# Editing a minibinder against a Streptomyces anti-sigma factor antagonist

The target, an anti-sigma factor antagonist from Streptomyces: MVRVSGELDIDRAPQLRTTLRGALTDTDGGDIVVDLSGVEFCDSTGLNVLLQARLEAEEKGRAVCLAGPRPQMRQLLELTGAHVLFPVVPLPGRE

The starting minibinder: SMTKLEQKLAKLVKVLDPTLTRVILKAGKEAAKLAKAGLTGKAEVDRLAQSVVDEYGRVSGDADAVRINRDILPNMAKLAVKVAQQD

Predicted structure:
Amino acid sequence: MVRVSGELDIDRAPQLRTTLRGALTDTDGGDIVVDLSGVEFCDSTGLNVLLQARLEAEEKGRAVCLAGPRPQMRQLLELTGAHVLFPVVPLPGRE
Amino acid sequence: SMTKLEQKLAKLVKVLDPTLTRVILKAGKEAAKLAKAGLTGKAEVDRLAQSVVDEYGRVSGDADAVRINRDILPNMAKLAVKVAQQD
Repeated sequence: MVRVSGELDIDRAPQLRTTLRGALTDTDGGDIVVDLSGVEFCDSTGLNVLLQARLEAEEKGRAVCLAGPRPQMRQLLELTGAHVLFPVVPLPGRE
Repeated sequence: SMTKLEQKLAKLVKVLDPTLTRVILKAGKEAAKLAKAGLTGKAEVDRLAQSVVDEYGRVSGDADAVRINRDILPNMAKLAVKVAQQD
């Protein structure tokens, strides 16, 4: 599971991209779950990181799932049509 | 109507880049024309979706951006038609 917090924009997108690519190199892993419950704001730059990770995951037969998207994130997904590309899953239990 | 799509976009104008915004607005105008004419079948929606992809490619000029966004662009066309039908 990959946890993200704060603002997912041009400043934070490169770190998330690196983290997701790292998670996708794990050949033992199943689908990737991105915990968005701490994300207050996401722009198109942040959305593009998720879209790119989805394409890379598909090449390996895996999916990128979203957990806990807040209202602003849900609106962005809905207006761009991206909501049909990412399964939304329940937040996992606390570690 | 275009005003419903424009109202939804106004909430996100701070977060959308100009290229994506232009493509969404163009799709909304075409979707409104299709809805008014009753031309919202699969073939018409598919043609609108392809025109959205083509327009994004033309305006973007960035092959990586096109590849990353390719899957959401048809969904934006379908959403634009759905919004236009709700007018």

All structures and binding changes here are computed predictions, with no measurement to confirm them.

Step 1. The starting design is the first reference, and it receives two edits: I to T at position 72 and M to D at position 76. In the binder's fourth helix, I72 rests against target L51, A82 and L85, and M76 against target T80. The pair is predicted to impair binding. No reliable pose emerges. Polar side chains probably suit this largely nonpolar patch poorly, though neither edit can be blamed individually.

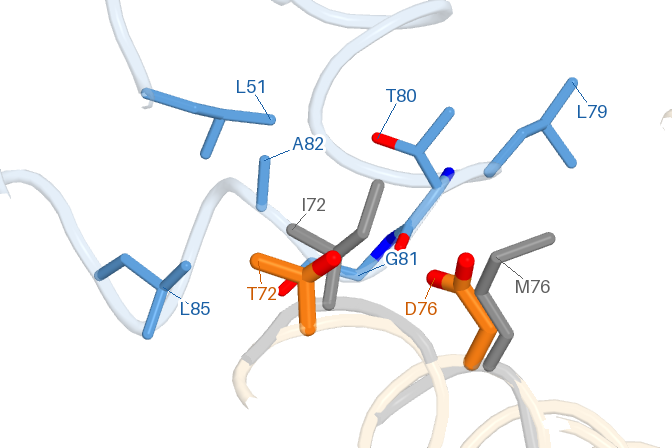
Edits at 72 and 76, overlaid on the reference pose near target L51, T80, A82 and L85, with old side chains gray, new ones orange and target residues blue. Here and below, any dashes link polar atoms that lie close in one sampled model; the text counts only contacts that most of the models share.

Step 2. The edit is R to H at position 67, where the arginine in helix 4 only grazes target L55. Computed binding goes down. The variant cannot be placed with confidence, and so faint an original contact does not explain why.

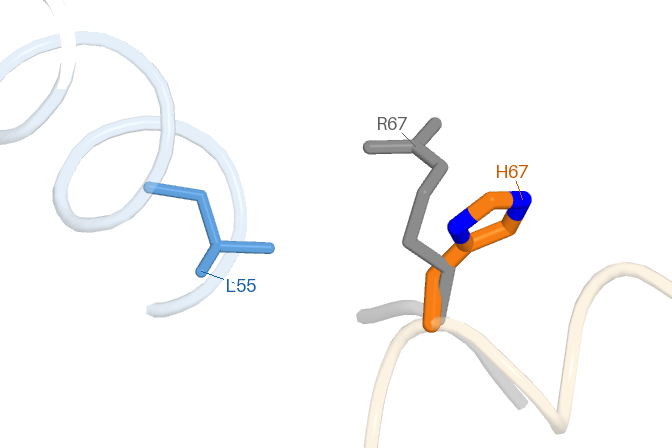
R to H at 67, overlaid on the reference pose beside target L55.

Step 3. Next comes I to M at position 68, a helix 4 residue lying against target N48, L51 and Q52. The calculation disfavors it. The pose becomes uncertain, perhaps because this site needs isoleucine's particular branched shape as well as its hydrophobicity.

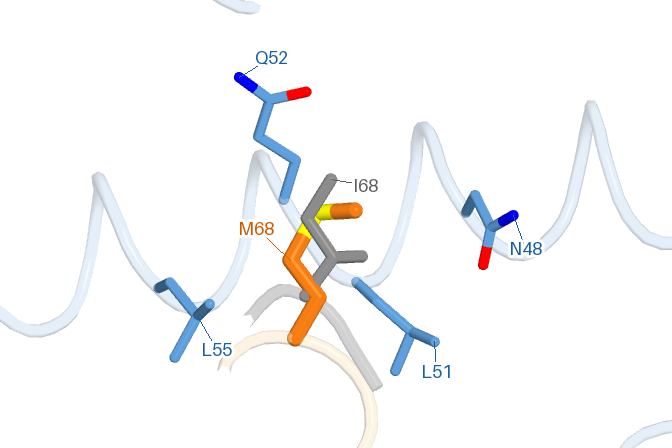
I to M at 68, with target N48, L51, Q52 and L55.

Step 4. In helix 1, the edit is V to R at position 15. The valine contacts target F41 and D43, and its backbone hydrogen-bonds to that of target S44. The edit is expected to reduce affinity. No dependable pose is found. Despite the acidic D43 nearby, arginine may be too long to let the backbones meet.

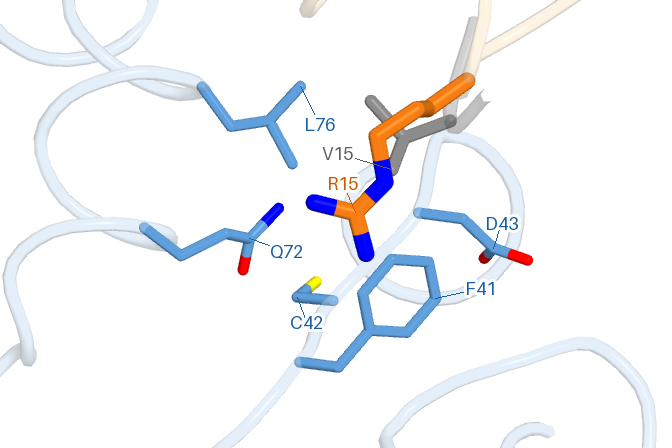
V to R at 15, overlaid on the reference pose near target F41, D43 and L76.

Step 5. The edit is L to F at position 12, where helix 1 meets target Q75 and L79. Computed binding stays about level. Phenylalanine touches the same residues, suggesting room for a ring but no reward for it. The reference keeps leucine.

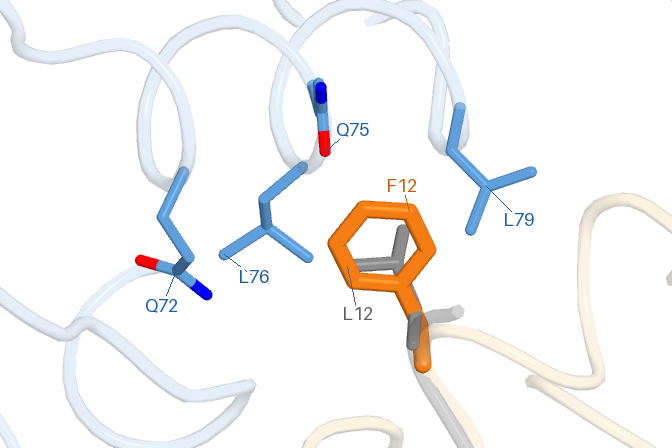
L to F at 12, with target Q75, L76 and L79.

Step 6. This step tries N to S at position 75. From helix 4, the asparagine hydrogen-bonds to the backbone of target G81 and lies against G81 and V84. The edit is predicted to impair binding. The model settles on no clear pose; serine is plausibly too short to reach that backbone.

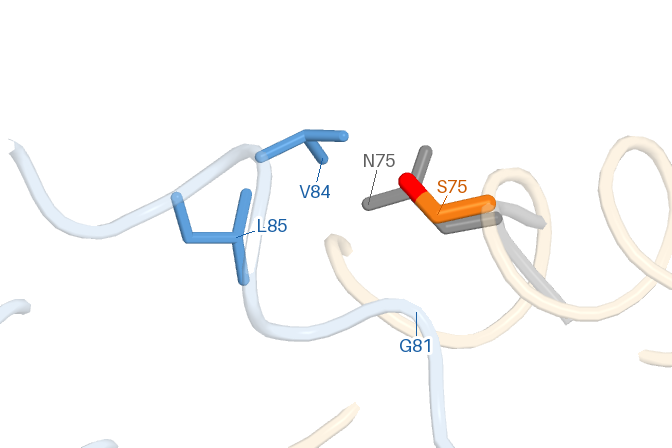
N to S at 75, with target G81, V84 and L85.

Step 7. The edit is N to S at position 69, a helix 4 residue that brushes target N48 and L51. Computed binding goes down. The placement is again unreliable. Later models show binder N69 hydrogen-bonding to target N48, so the longer amide may matter more than its light contact here suggests.

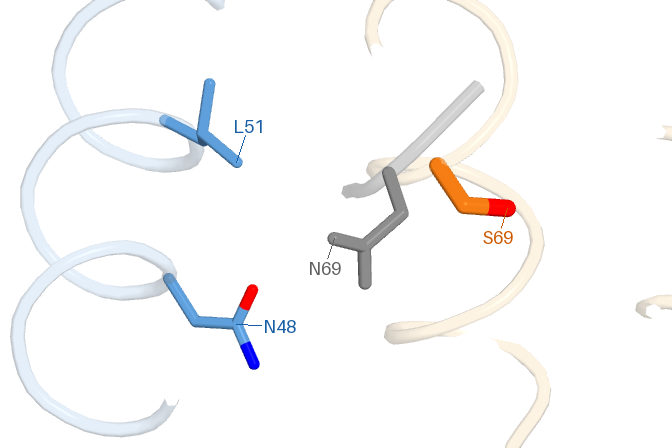
N to S at 69, overlaid on the reference pose beside target N48 and L51.

Step 8. In helix 1, the edit is K to L at position 8, where lysine just reaches target L79. This is expected to enhance affinity greatly, and the variant becomes the reference. Leucine's own contact remains faint, but binder V15 now also meets target L76. Removing a charge beside a nonpolar surface may help the helix settle, though the contacts hardly explain so large a gain.

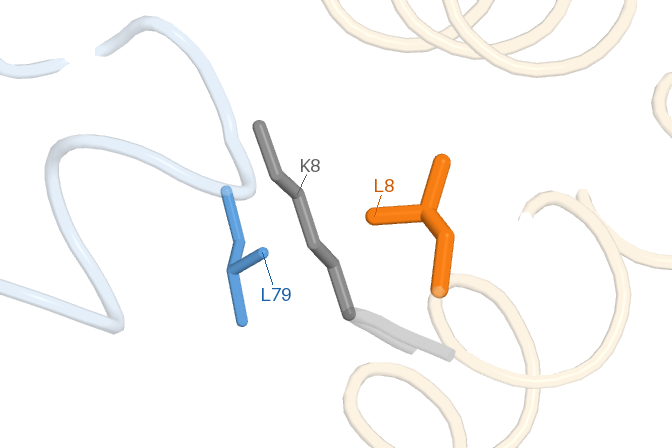
K to L at 8, beside target L79.

Step 9. Two edits come together: R to M at position 67 and I to T at position 72. Binder R67 skims target L55, while I72 sits against target L51, T80 and A82. The calculation strongly disfavors the pair. No trustworthy pose results. Threonine at 72 is shared with step 1, casting suspicion on it, but replacing R67 alone was also unfavorable in step 2.

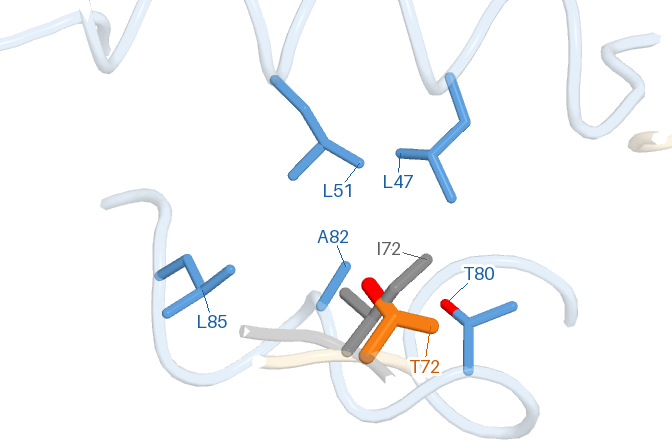
I to T at 72, overlaid on the reference pose near target L51, T80, A82 and L85.

Step 10. The edits are D to E at position 17 and I to M at position 68. Binder D17, in a loop, hydrogen-bonds to target S44 through both backbone and side chain; I68 contacts target N48, L51 and Q52. Computed binding falls sharply. E17 keeps only the backbone bond, M68 loses L51, and binder N69 loses its bond to target N48. Both sites seem sensitive to shape, though only the methionine has been tested alone.

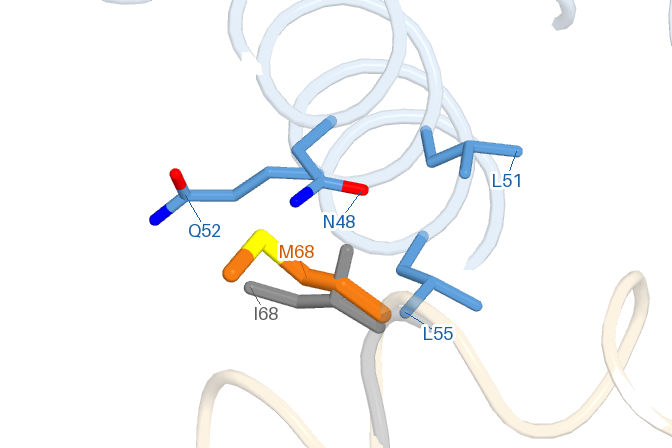
I to M at 68, among target N48, L51, Q52 and L55.

Step 11. This step combines L to I at position 12 with M to L at position 76. The old residues touch target L79 and T80, respectively. The pair is predicted to impair binding severely. The pose is left unresolved. Both edits move or add a branch, which could spoil a close fit, but their effects cannot be separated.

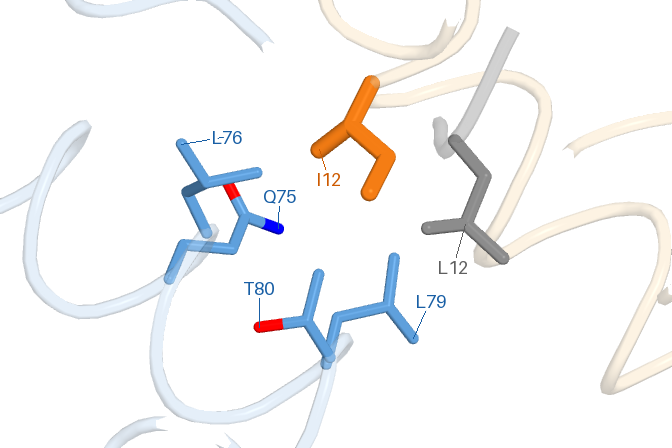
L to I at 12, with target Q75, L76, L79 and T80.

Step 12. The edit is L to M at position 8, still only in light contact with target L79. Predicted affinity hardly moves. Methionine makes the same glancing contact, so either nonpolar side chain seems adequate. Leucine stays in the reference.

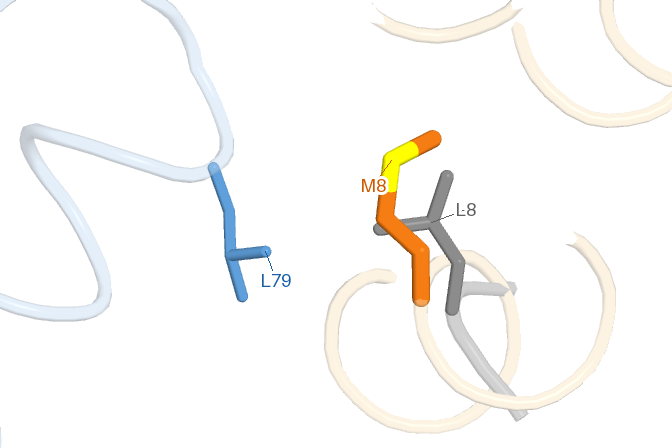
L to M at 8, beside target L79.

Step 13. The edits are L to Y at position 8 and D to E at position 71. Binder L8 grazes target L79; D71, in helix 4, forms a salt bridge with target R54 and touches L85. The calculation favors the pair, and both enter the reference. Y8 lies against target L79 and hydrogen-bonds to its backbone. E71 keeps the aspartate's contacts but sits near the like-charged target E58, while binder L79 eases off target L79. The tyrosine's new contacts are a plausible cause, but neither edit is isolated.

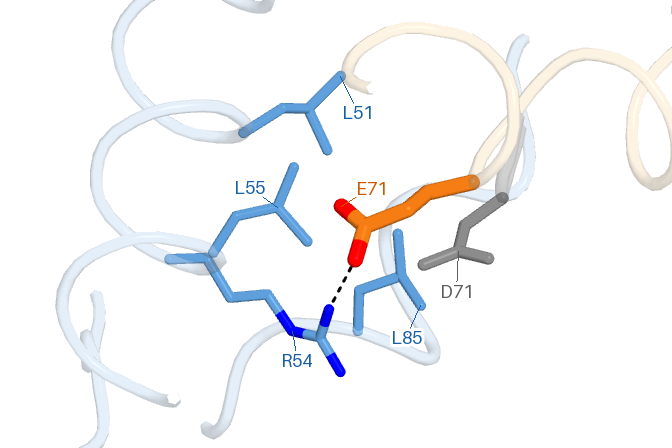
D to E at 71, with target L51, R54, L55 and L85.

Step 14. Here the edits are L to F at position 16 and I to L at position 68. Loop residue L16 barely reaches target S44, and I68 meets target N48, L51 and Q52. The pair is expected to reduce affinity greatly. F16 presses against target S44 and T80, but L68 retains only Q52. Binder V15 also loses target L76, and N69 its bond to target N48. Either crowding at 16 or poorer fit at 68 could be responsible.

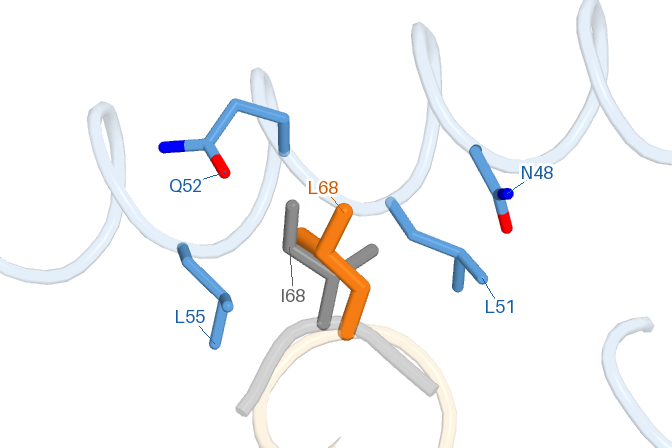
I to L at 68, with target N48, L51, Q52 and L55.

Step 15. The edit is L to R at position 79 in binder helix 4, which lightly touches target E78 through G81. The calculation shows no real preference. Arginine hydrogen-bonds to the backbone of target E78, while binder V15 loses target D43, possibly an even trade. The reference is unchanged.

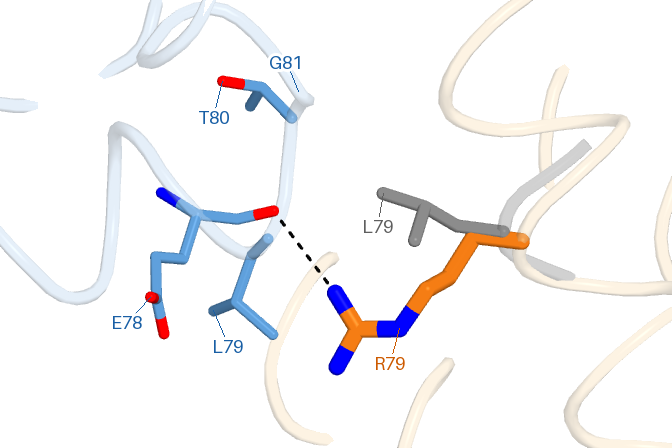
L to R at binder position 79, with target E78, L79, T80 and G81.

Step 16. In helix 1, the edit is K to R at position 11, which lies along target L79. Computed binding holds steady. Arginine keeps the contact, probably because both side chains offer a long nonpolar stem. Lysine is retained.

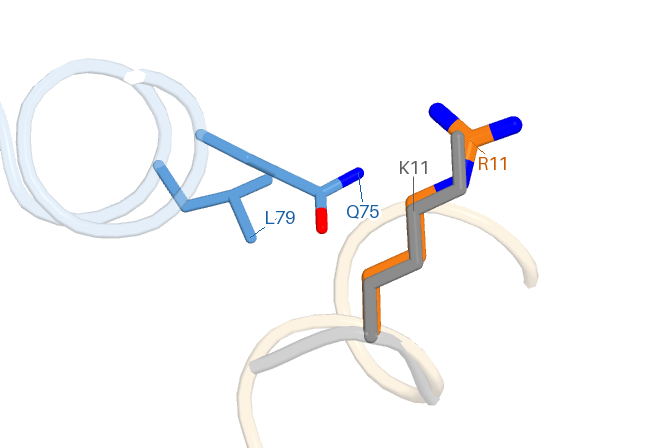
K to R at 11, with target Q75 and L79.

Step 17. The edit is E to K at position 71, whose glutamate pairs with target R54, touches L85 and lies near E58. Predicted affinity is about the same. Lysine keeps L85 and gives up the salt bridge, perhaps offsetting that loss by ending the repulsion from E58. The reference keeps glutamate.

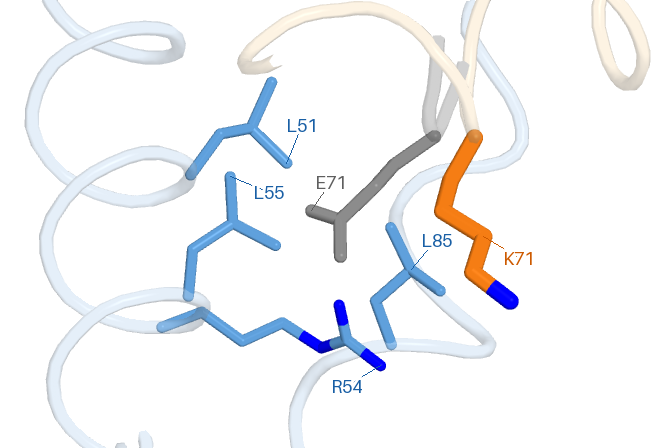
E to K at 71, with target R54 and L85 among the neighbors.

Step 18. This step tries L to Y at position 16, the loop residue at the fringe of target S44. Computed binding drops steeply. Tyrosine contacts target S44 and T80, but binder D17 loses its hydrogen bonds to S44. Together with step 14, this suggests that a ring here disturbs neighboring interactions worth more than the contact it adds.

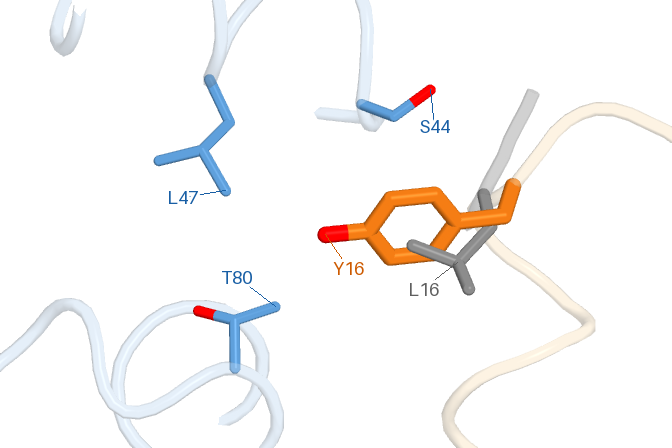
L to Y at 16, with target S44, L47 and T80.

Step 19. The edit is P to I at position 74, a helix 4 residue with no stable target contact. It is predicted to improve binding, and the variant becomes the reference. Isoleucine also stays clear of the target, but binder I72 gains target T80 while I68 loses target N48. Proline lacks the backbone NH needed for helical hydrogen bonding, so removing it may let the helix seat better.

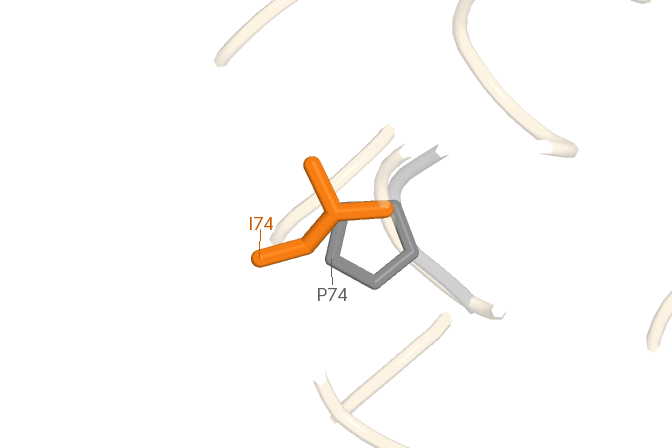
P to I at 74, with no target residue close enough to draw.

The best design is this last reference, carrying Y8, E71 and I74. It has a confidently modelled interface and is predicted to bind far better than the start.

Its sequence: SMTKLEQYLAKLVKVLDPTLTRVILKAGKEAAKLAKAGLTGKAEVDRLAQSVVDEYGRVSGDADAVRINREILINMAKLAVKVAQQD

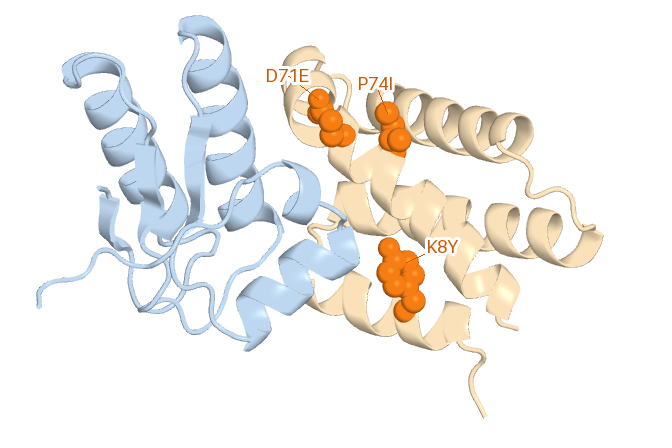
The final complex, with the target pale blue, the binder pale orange and side chains that differ from the start as orange spheres.

The predictions favor a binder that covers target L79 from helix 1, using Y8, K11 and L12. Position 8 does better with leucine or methionine than with lysine, and tyrosine can add a bond to the target's backbone. Position 11 accepts lysine or arginine, and 12 leucine or phenylalanine. Near target S44, they favor compact V15, a nonaromatic L16 and hydrogen-bonding D17.

Along helix 4, the favored arrangement sets I68 and I72 against target L51 and M76 against target T80, although 72 and 76 were only edited in pairs. Asparagines at 69 and 75 supply hydrogen bonds to target N48 and G81, and isoleucine is preferred to proline at 74. Binder positions 71 and 79 are more forgiving, and the salt bridge to target R54 appears dispensable.

The calculations argue against arginine at 15, rings at 16, histidine at 67, replacing I68 even with similar residues, shortening either asparagine to serine, and making 72 and 76 polar together.